# Pairing a minibinder with an exposed sheet in P53 and DNA damage-regulated protein 1

An exposed β-sheet poses a double chemical problem: its edges need hydrogen-bond partners, while its oily side chains need shelter from water. This site on Artemia P53 and DNA damage-regulated protein 1 adds neighboring helices and a fringe of lysines and glutamates. The starting 68-residue minibinder pairs a strand with each edge and lays its first helix against the nonpolar surface.

Target sequence: MFNTKIDEQEINFIAEIEEAGEKILNDKREIVAVCQQQNWFRESVRSLQKSEEEKIFMSFGISMFKIPKKNALKFLNKGNEELKEQEMDLRKNLKDSVMVLSQIEDSPGMKGLNLNPLSSEERKAISDLIGD

Starting binder: DIFIYIPFFSPNPPSEEARKAFLRRLLESFAEDNDLDDIEVYDENGEEVPVEIETEEDVEEFIEEILQ

In silico complex, binder last:
């Protein structure tokens, strides 16, 4: 058991590392979700472009929206542009989150706790997953 | 007929605010083209829901009705 003074500093440091790691995982999950939504919108656009229909149905909760294909295509393409901007921001956030964890791992307090920093391979693996 | 289900690909189901924001963007897209009359909305019973939107307050009221 640690004494009370050491326990408070160690608890704060461990909490800081856990917050940084959780941020990285959340950023990664959000990037995956945004990329999946981009794929879905692109597939929807392709399906609509192949169709000869003038109006299409879009379901939203329990309601059905019947709208012109032209408007649906415009809306989906605009949505994809917004998702691309969101992806770019999220990738920047992930880079920042990885840097924050690296700074914490390099701190003098880290050496006293005998914890292992995130390796170059681990950082590369995260980057490759996000980069696609 | 072609049906598109709009998924919100987040780790959790979309919040009420996210669904409201999406509907607002959809309605604003139609308002840019002055074509709100081109939208047909049907409830779960297949009955048409009137789209009566003239002000921003009407937009919010309609969104609340749809998301109930």
């Amino acid at each position: 058991m640690f004494n009370t003074k050491i326990d408070e500093q160690e608890i704060n440091f461990i909490a800081e590392i856990e917050e940084a790691g959780e941020k990285i995982l959340n950023d990664k999950r959000e990037i995956v979700a945004v990329c999946q939504q981009q794929n879905w919108f692109r597939e929807s656009v392709r399906s609509l472009q192949k169709s000869e229909e003038e109006k299409i149905f879009m379901s939203f909760g329990i309601s059905m929206f019947k709208i012109p294909k032209k408007n649906a295509l415009k809306f989906l393409n605009k949505g994809n542009e917004e998702l691309k901007e969101q992806e770019m921001d999220l990738r920047k956030n992930l880079k920042d989150s990885v840097m924050v964890l690296s700074q914490i791992e390099d701190s003098p307090g880290m050496k006293g706790l005998n914890l292992n920093p995130l390796s170059s391979e681990e950082r590369k693996a995260i980057s490759d997953l996000i980069g696609d | 007929d072609i049906f598109i289900y709009i998924p919100f690909f987040s780790p959790n189901p979309p919040s009420e605010e996210a669904r409201k924001a999406f509907l607002r963007r959809l309605l604003e897209s139609f308002a840019e083209d002055n074509d709100l009359d081109d939208i047909e909305v049907y409830d779960e019973n297949g009955e048409e829901v009137p789209v009566e939107i003239e002000t921003e307050e009407d937009v919010e009221e309609f969104i609340e009705e749809i998301l109930q």

All structures and binding effects here are computed, not measured. Each trial is compared with the working design, the best so far, and its mutations carry forward only where stated.

## Trial 1: F22M

Binder Phe22, in the first helix, rests against target Phe41, Phe60 and Phe75. The methionine variant is predicted to bind better and becomes the working design. Met22 touches the same rings, so its flexible chain may simply fit among them more comfortably.

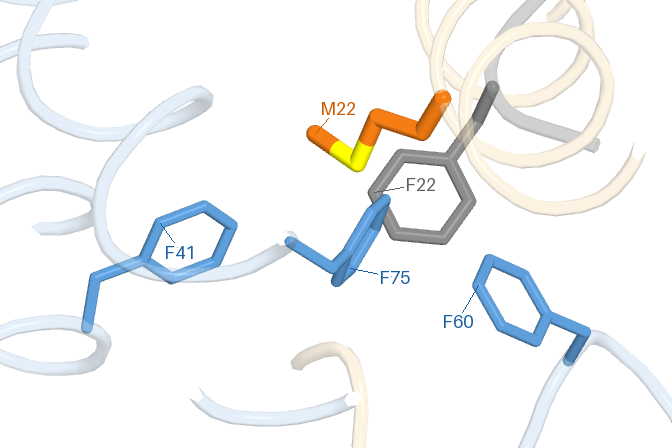
F22M, with the old side chain gray, the new one orange, and target Phe41, Phe60 and Phe75 blue. Only one of the repeated predictions is pictured each time, with dashes for its possible hydrogen bonds; the text counts only contacts that most of the models share.

## Trial 2: L26R and E40R

Binder Leu26, in the first helix, touches target Phe60 and Phe75. Glu40, on the binder's second strand, forms a salt bridge with target Lys55 and pairs with Lys66. The variant scores far below the working design, and no reliable pose emerges. Burying a charge among rings or placing arginine beside lysines could each be responsible.

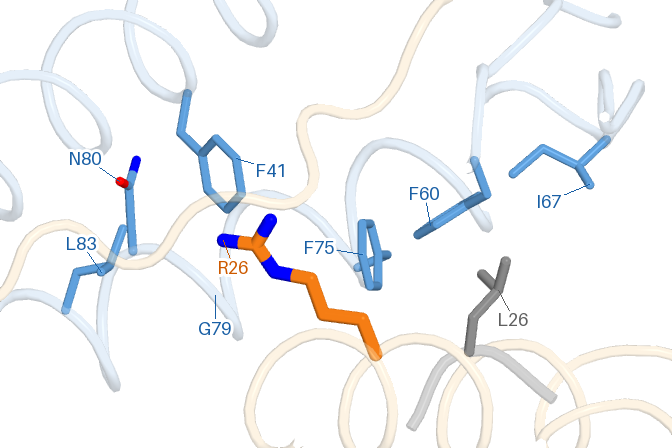
L26R overlaid on the earlier pose, near target Phe41, Phe60, Ile67 and Phe75.

## Trial 3: N12Y

Asn12 sits in a binder loop with no lasting target contact. Tyrosine scores about the same. It touches target Glu30 and hydrogen-bonds to it, perhaps merely replacing bonds to water.

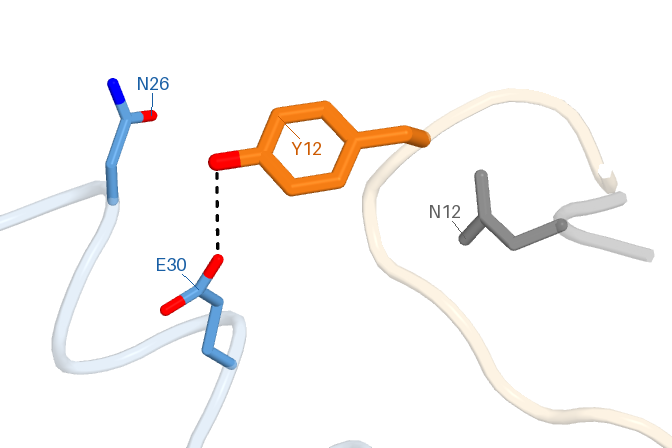
N12Y near target Asn26 and Glu30, with the old binder overlaid on the new pose.

## Trial 4: L26Y and E44S

Binder Leu26 meets target Phe60 and Phe75, while loop residue Glu44 leans on target Ile62. The calculation disfavors this pair. Tyr26 trades target Phe60 for Ile67, and Ser44 hardly reaches Ile62. Either a bulky ring or the shortened loop side chain could loosen the fit.

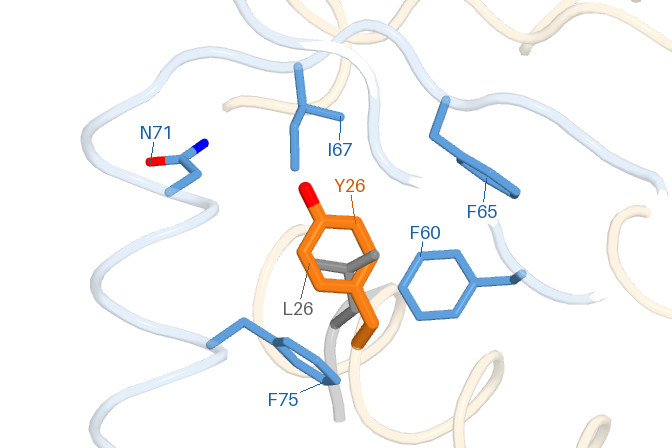
L26Y among target Phe60, Phe65, Ile67 and Phe75.

## Trial 5: L23A and Y42F

Leu23, in the binder's first helix, covers target Phe60 and Phe65. Second-strand Tyr42 touches target Phe57 and pairs with the Met64 backbone. This variant is predicted to bind worse. Ala23 loses target Phe65, and Phe42 keeps only its backbone pairing. Thinner packing is a plausible cause, though neither mutation is isolated.

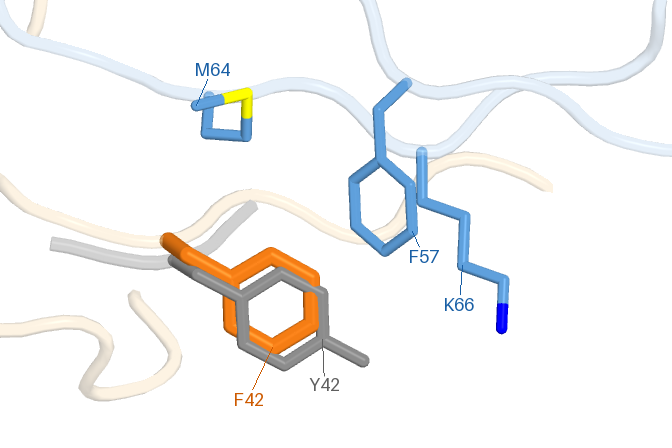
Y42F beside target Phe57, Met64 and Lys66.

## Trial 6: F3V

On the binder's first strand, Phe3 lies against target Phe57 and Met64. The score is essentially unchanged. Valine reaches both partners, suggesting that a ring is unnecessary here.

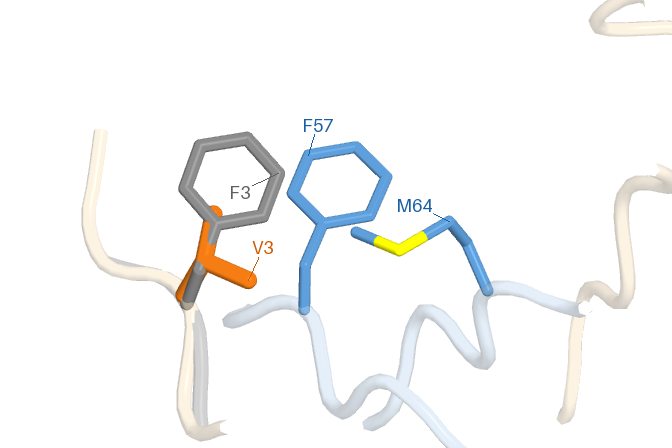
F3V against target Phe57 and Met64.

## Trial 7: S29A and E40R

Ser29, in the binder's first helix, grazes target Lys74, and binder Glu40 bridges to target Lys55. By the model, the variant is less likely to bind. Ala29 gains contacts with target Asn71, Lys74 and Phe75, while Arg40 keeps its backbone pairing but loses the salt bridge. Reversing the charge beside lysines may outweigh the gains.

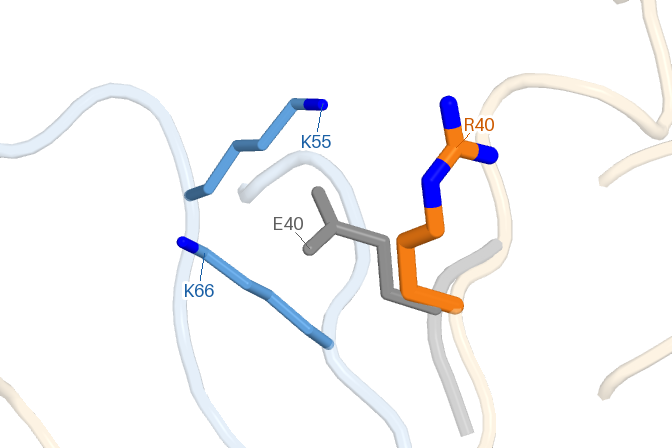
E40R beside target Lys55 and Lys66.

## Trial 8: Y5F

First-strand Tyr5 touches target Ser59 and hydrogen-bonds through its backbone to target Trp40. The calculation has no clear preference. Phenylalanine preserves both interactions, so the hydroxyl appears dispensable.

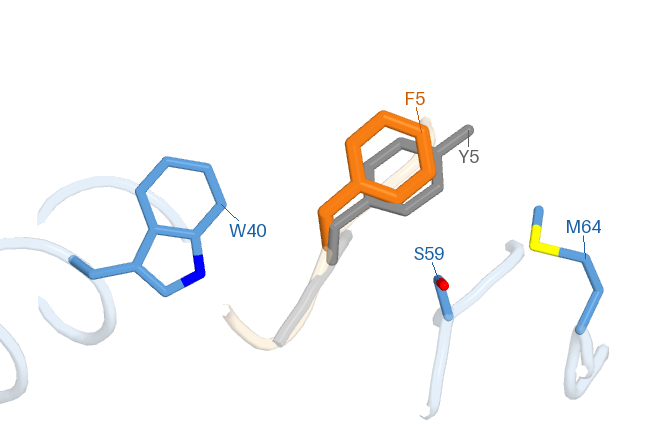
Y5F near target Trp40, Ser59 and Met64.

## Trial 9: I2V and I39T

Binder Ile2, on the first strand, touches target Glu53 and pairs with Phe57; binder loop residue Ile39 covers target Phe65 and Ile67. The combination is inferior by the score. Val2 stays paired and shifts to target Leu48 and Ile56, while Thr39 loses Phe65. A smaller, polar residue may suit that oily patch poorly, though I2V could contribute.

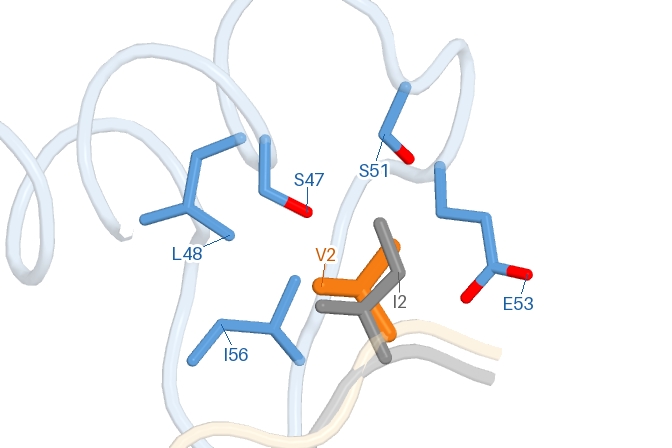
I2V near target Leu48, Glu53 and Ile56.

## Trial 10: F3Y and P14F

Binder Phe3 contacts target Phe57 and Met64, whereas Pro14, in a binder loop, has no regular partner. The variant scores roughly level with the working design. Tyr3 keeps its contacts, and Phe14 reaches target Gln37, Phe41 and Leu83. Packing lost at binder Arg25 and Leu26 may offset this gain.

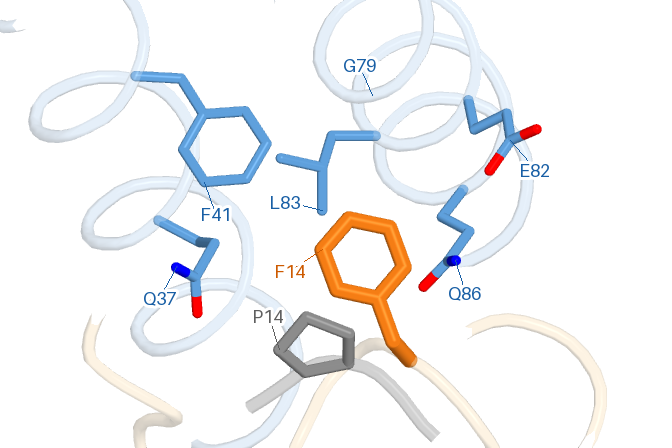
P14F near target Gln37, Phe41 and Leu83, with the old binder overlaid on the new pose.

## Trial 11: I39E

Binder Ile39 sits on target Phe65 and Ile67. With glutamate, the design is predicted to bind far worse. The model cannot place the binder with confidence, probably because a carboxylate would have to shed water against a nonpolar surface.

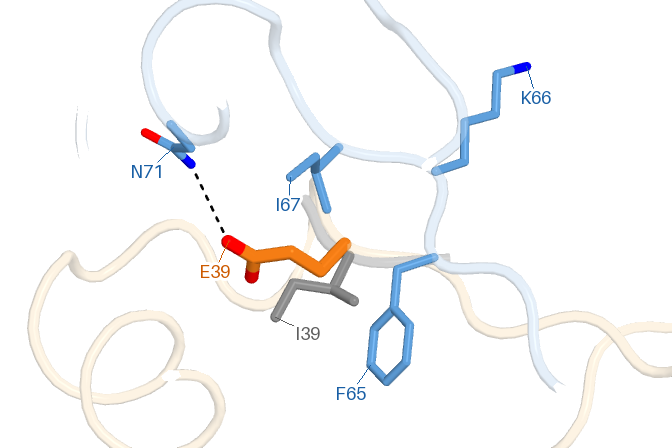
I39E near target Phe65, Lys66 and Ile67.

## Trial 12: I66V

Ile66, in the binder's second helix, touches target Ser63 and Phe65. Predicted binding hardly changes. Valine retains target Phe65 and makes a backbone hydrogen bond to Ser63, so the extra carbon seems unimportant.

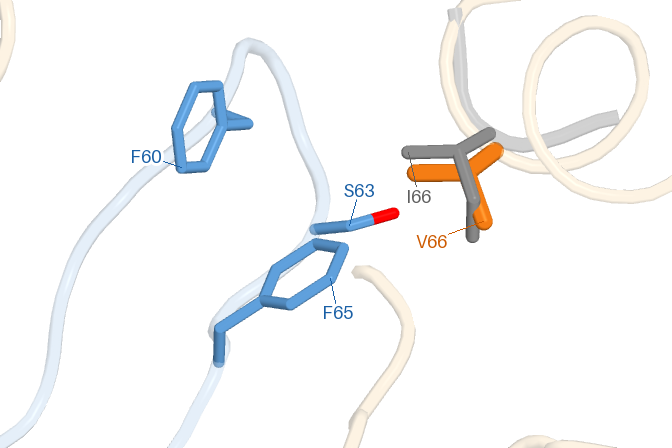
I66V near target Phe60, Ser63 and Phe65.

## Trial 13: I6V and Y42F

On the binder's strands, Ile6 touches target Phe60, and Tyr42 meets target Phe57 and Met64. The pair scores about the same as the working design. Val6 adds target Met58 and backbone pairing with Ser59, while Phe42 loses target Phe57. These changes may cancel, or both may be minor.

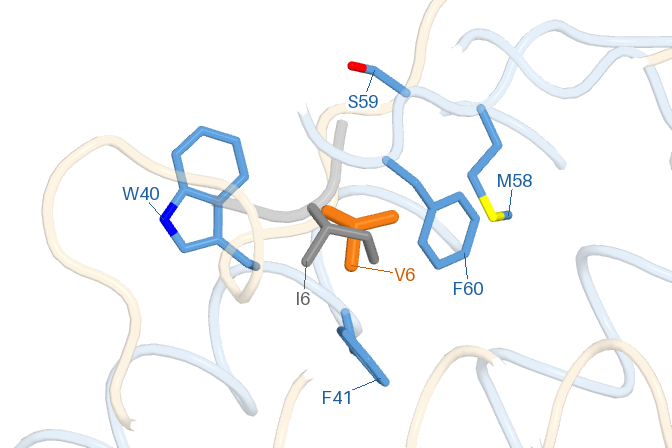
I6V beside target Met58, Ser59 and Phe60.

## Trial 14: D38L

Binder loop residue Asp38 rests on target Pro68. Leucine is favored by the calculation and joins the working design. The partner is unchanged, but a hydrocarbon side chain probably suits proline's nonpolar ring better than a charged one does.

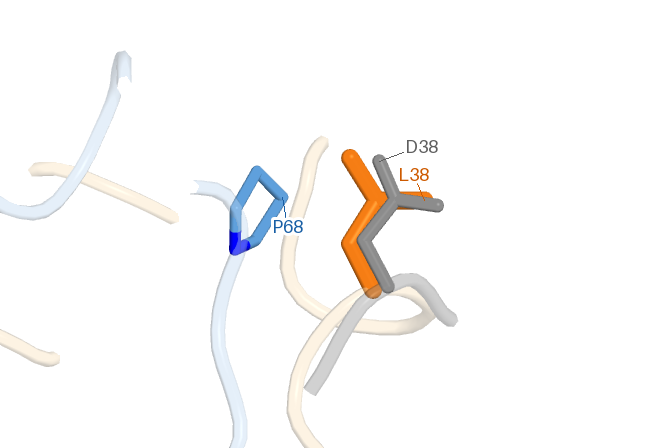
D38L against target Pro68.

## Trial 15: F30M and Y42F

Phe30, in the binder's first helix, contacts target Ile67, Pro68 and Asn71; binder Tyr42 meets target Phe57 and Met64. The variant is superior by the score, and both mutations are kept. Met30 gives up target Pro68, while Phe42 retains its partners and adds target Lys66. The first strand also gains backbone hydrogen bonds. Since earlier pairs containing Y42F bring no improvement, the benefit may depend on Met30 or the new Leu38 background.

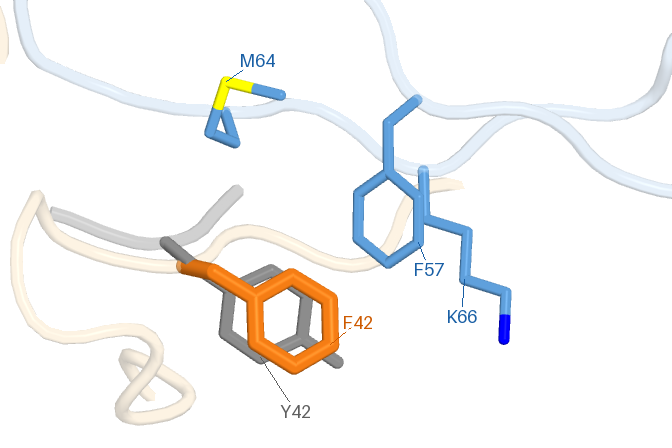
Y42F with target Phe57, Met64 and Lys66.

## Trial 16: F3D and E40D

Binder Phe3 covers target Phe57 and Met64, and binder Glu40 engages target Lys55 and Lys66. By the model, this variant is far less likely to bind. Asp3 loses target Met64; Asp40 keeps the salt bridge and backbone pairing but no longer packs against target Lys66. Charge on the sheet's oily face is the likelier problem, although the shorter acid may also cost something.

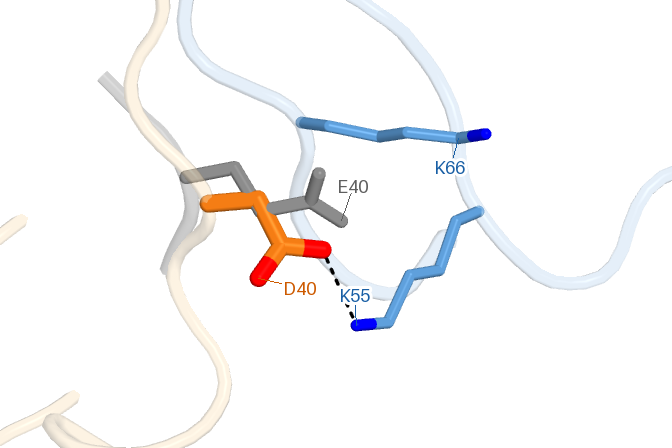
E40D beside target Lys55 and Lys66.

## Trial 17: F8H and S29L

Binder loop residue Phe8 only brushes target Gln37, and binder Ser29 scarcely reaches target Lys74. The pair scores above the working design and is carried forward. His8 remains peripheral, whereas Leu29 settles against target Lys74, Phe75 and Lys78. Covering the ring and the lysines' hydrocarbon stems plausibly helps, but neither mutation is tested alone.

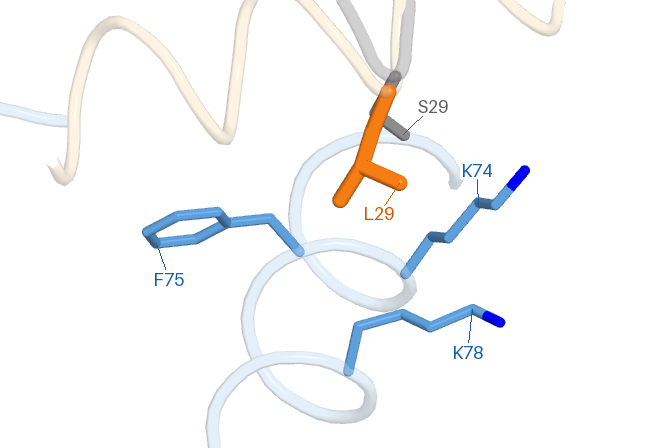
S29L among target Lys74, Phe75 and Lys78.

## Trial 18: L23A and I66V

Binder Leu23 touches target Phe60 and Phe65, and binder Ile66 touches target Ser63. The score stays about level, leaving the working design in place. Val66 has no persistent contact, but Ala23 reaches both rings, which may explain why it is tolerated here.

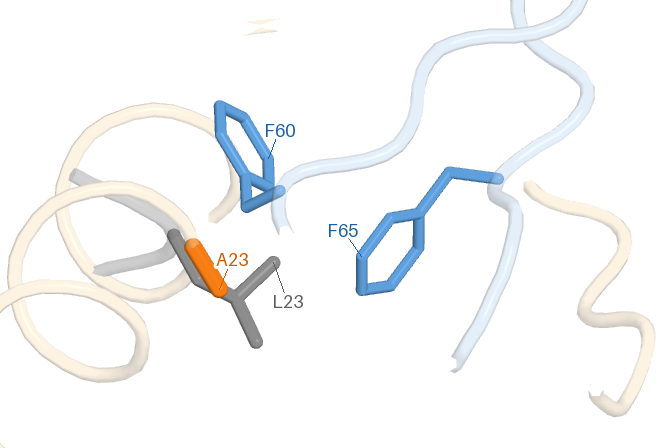
L23A against target Phe60 and Phe65.

## The final design

The best design, from trial 17, carries F8H, F22M, S29L, F30M, D38L and Y42F. It is predicted to bind far better than the starting binder, with a confidently modelled interface.

Final binder: DIFIYIPHFSPNPPSEEARKAMLRRLLELMAEDNDLDLIEVFDENGEEVPVEIETEEDVEEFIEEILQ

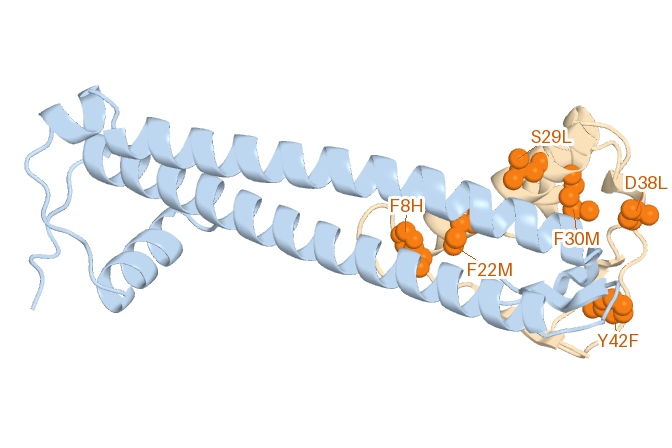
The final complex, with the target pale blue, the binder pale orange and the mutated side chains as orange spheres.

## What this target wants

The predictions favor a binder that pairs with both sheet edges: binder Ile2, Ile4 and Ile6 with target Phe57 and Ser59, and binder Glu40 and Phe42 with target Lys66 and Met64. Glutamate at binder position 40 also complements target Lys55, and every variant replacing it scores lower, though always alongside another mutation.

Over target Phe60, Phe65, Ile67 and Phe75, the calculation favors aliphatic or flexible nonpolar side chains, as in binder Met22, Leu26, Leu29, Met30 and Ile39, with Leu38 against target Pro68. Binder positions 3, 5 and 66 tolerate conservative changes, while added loop aromatics at 12 and 14 bring no clear gain.

The main thing to avoid is charge on the nonpolar surface. The predicted penalty is clearest at binder position 39, and paired mutations suggest the same at positions 3 and 26.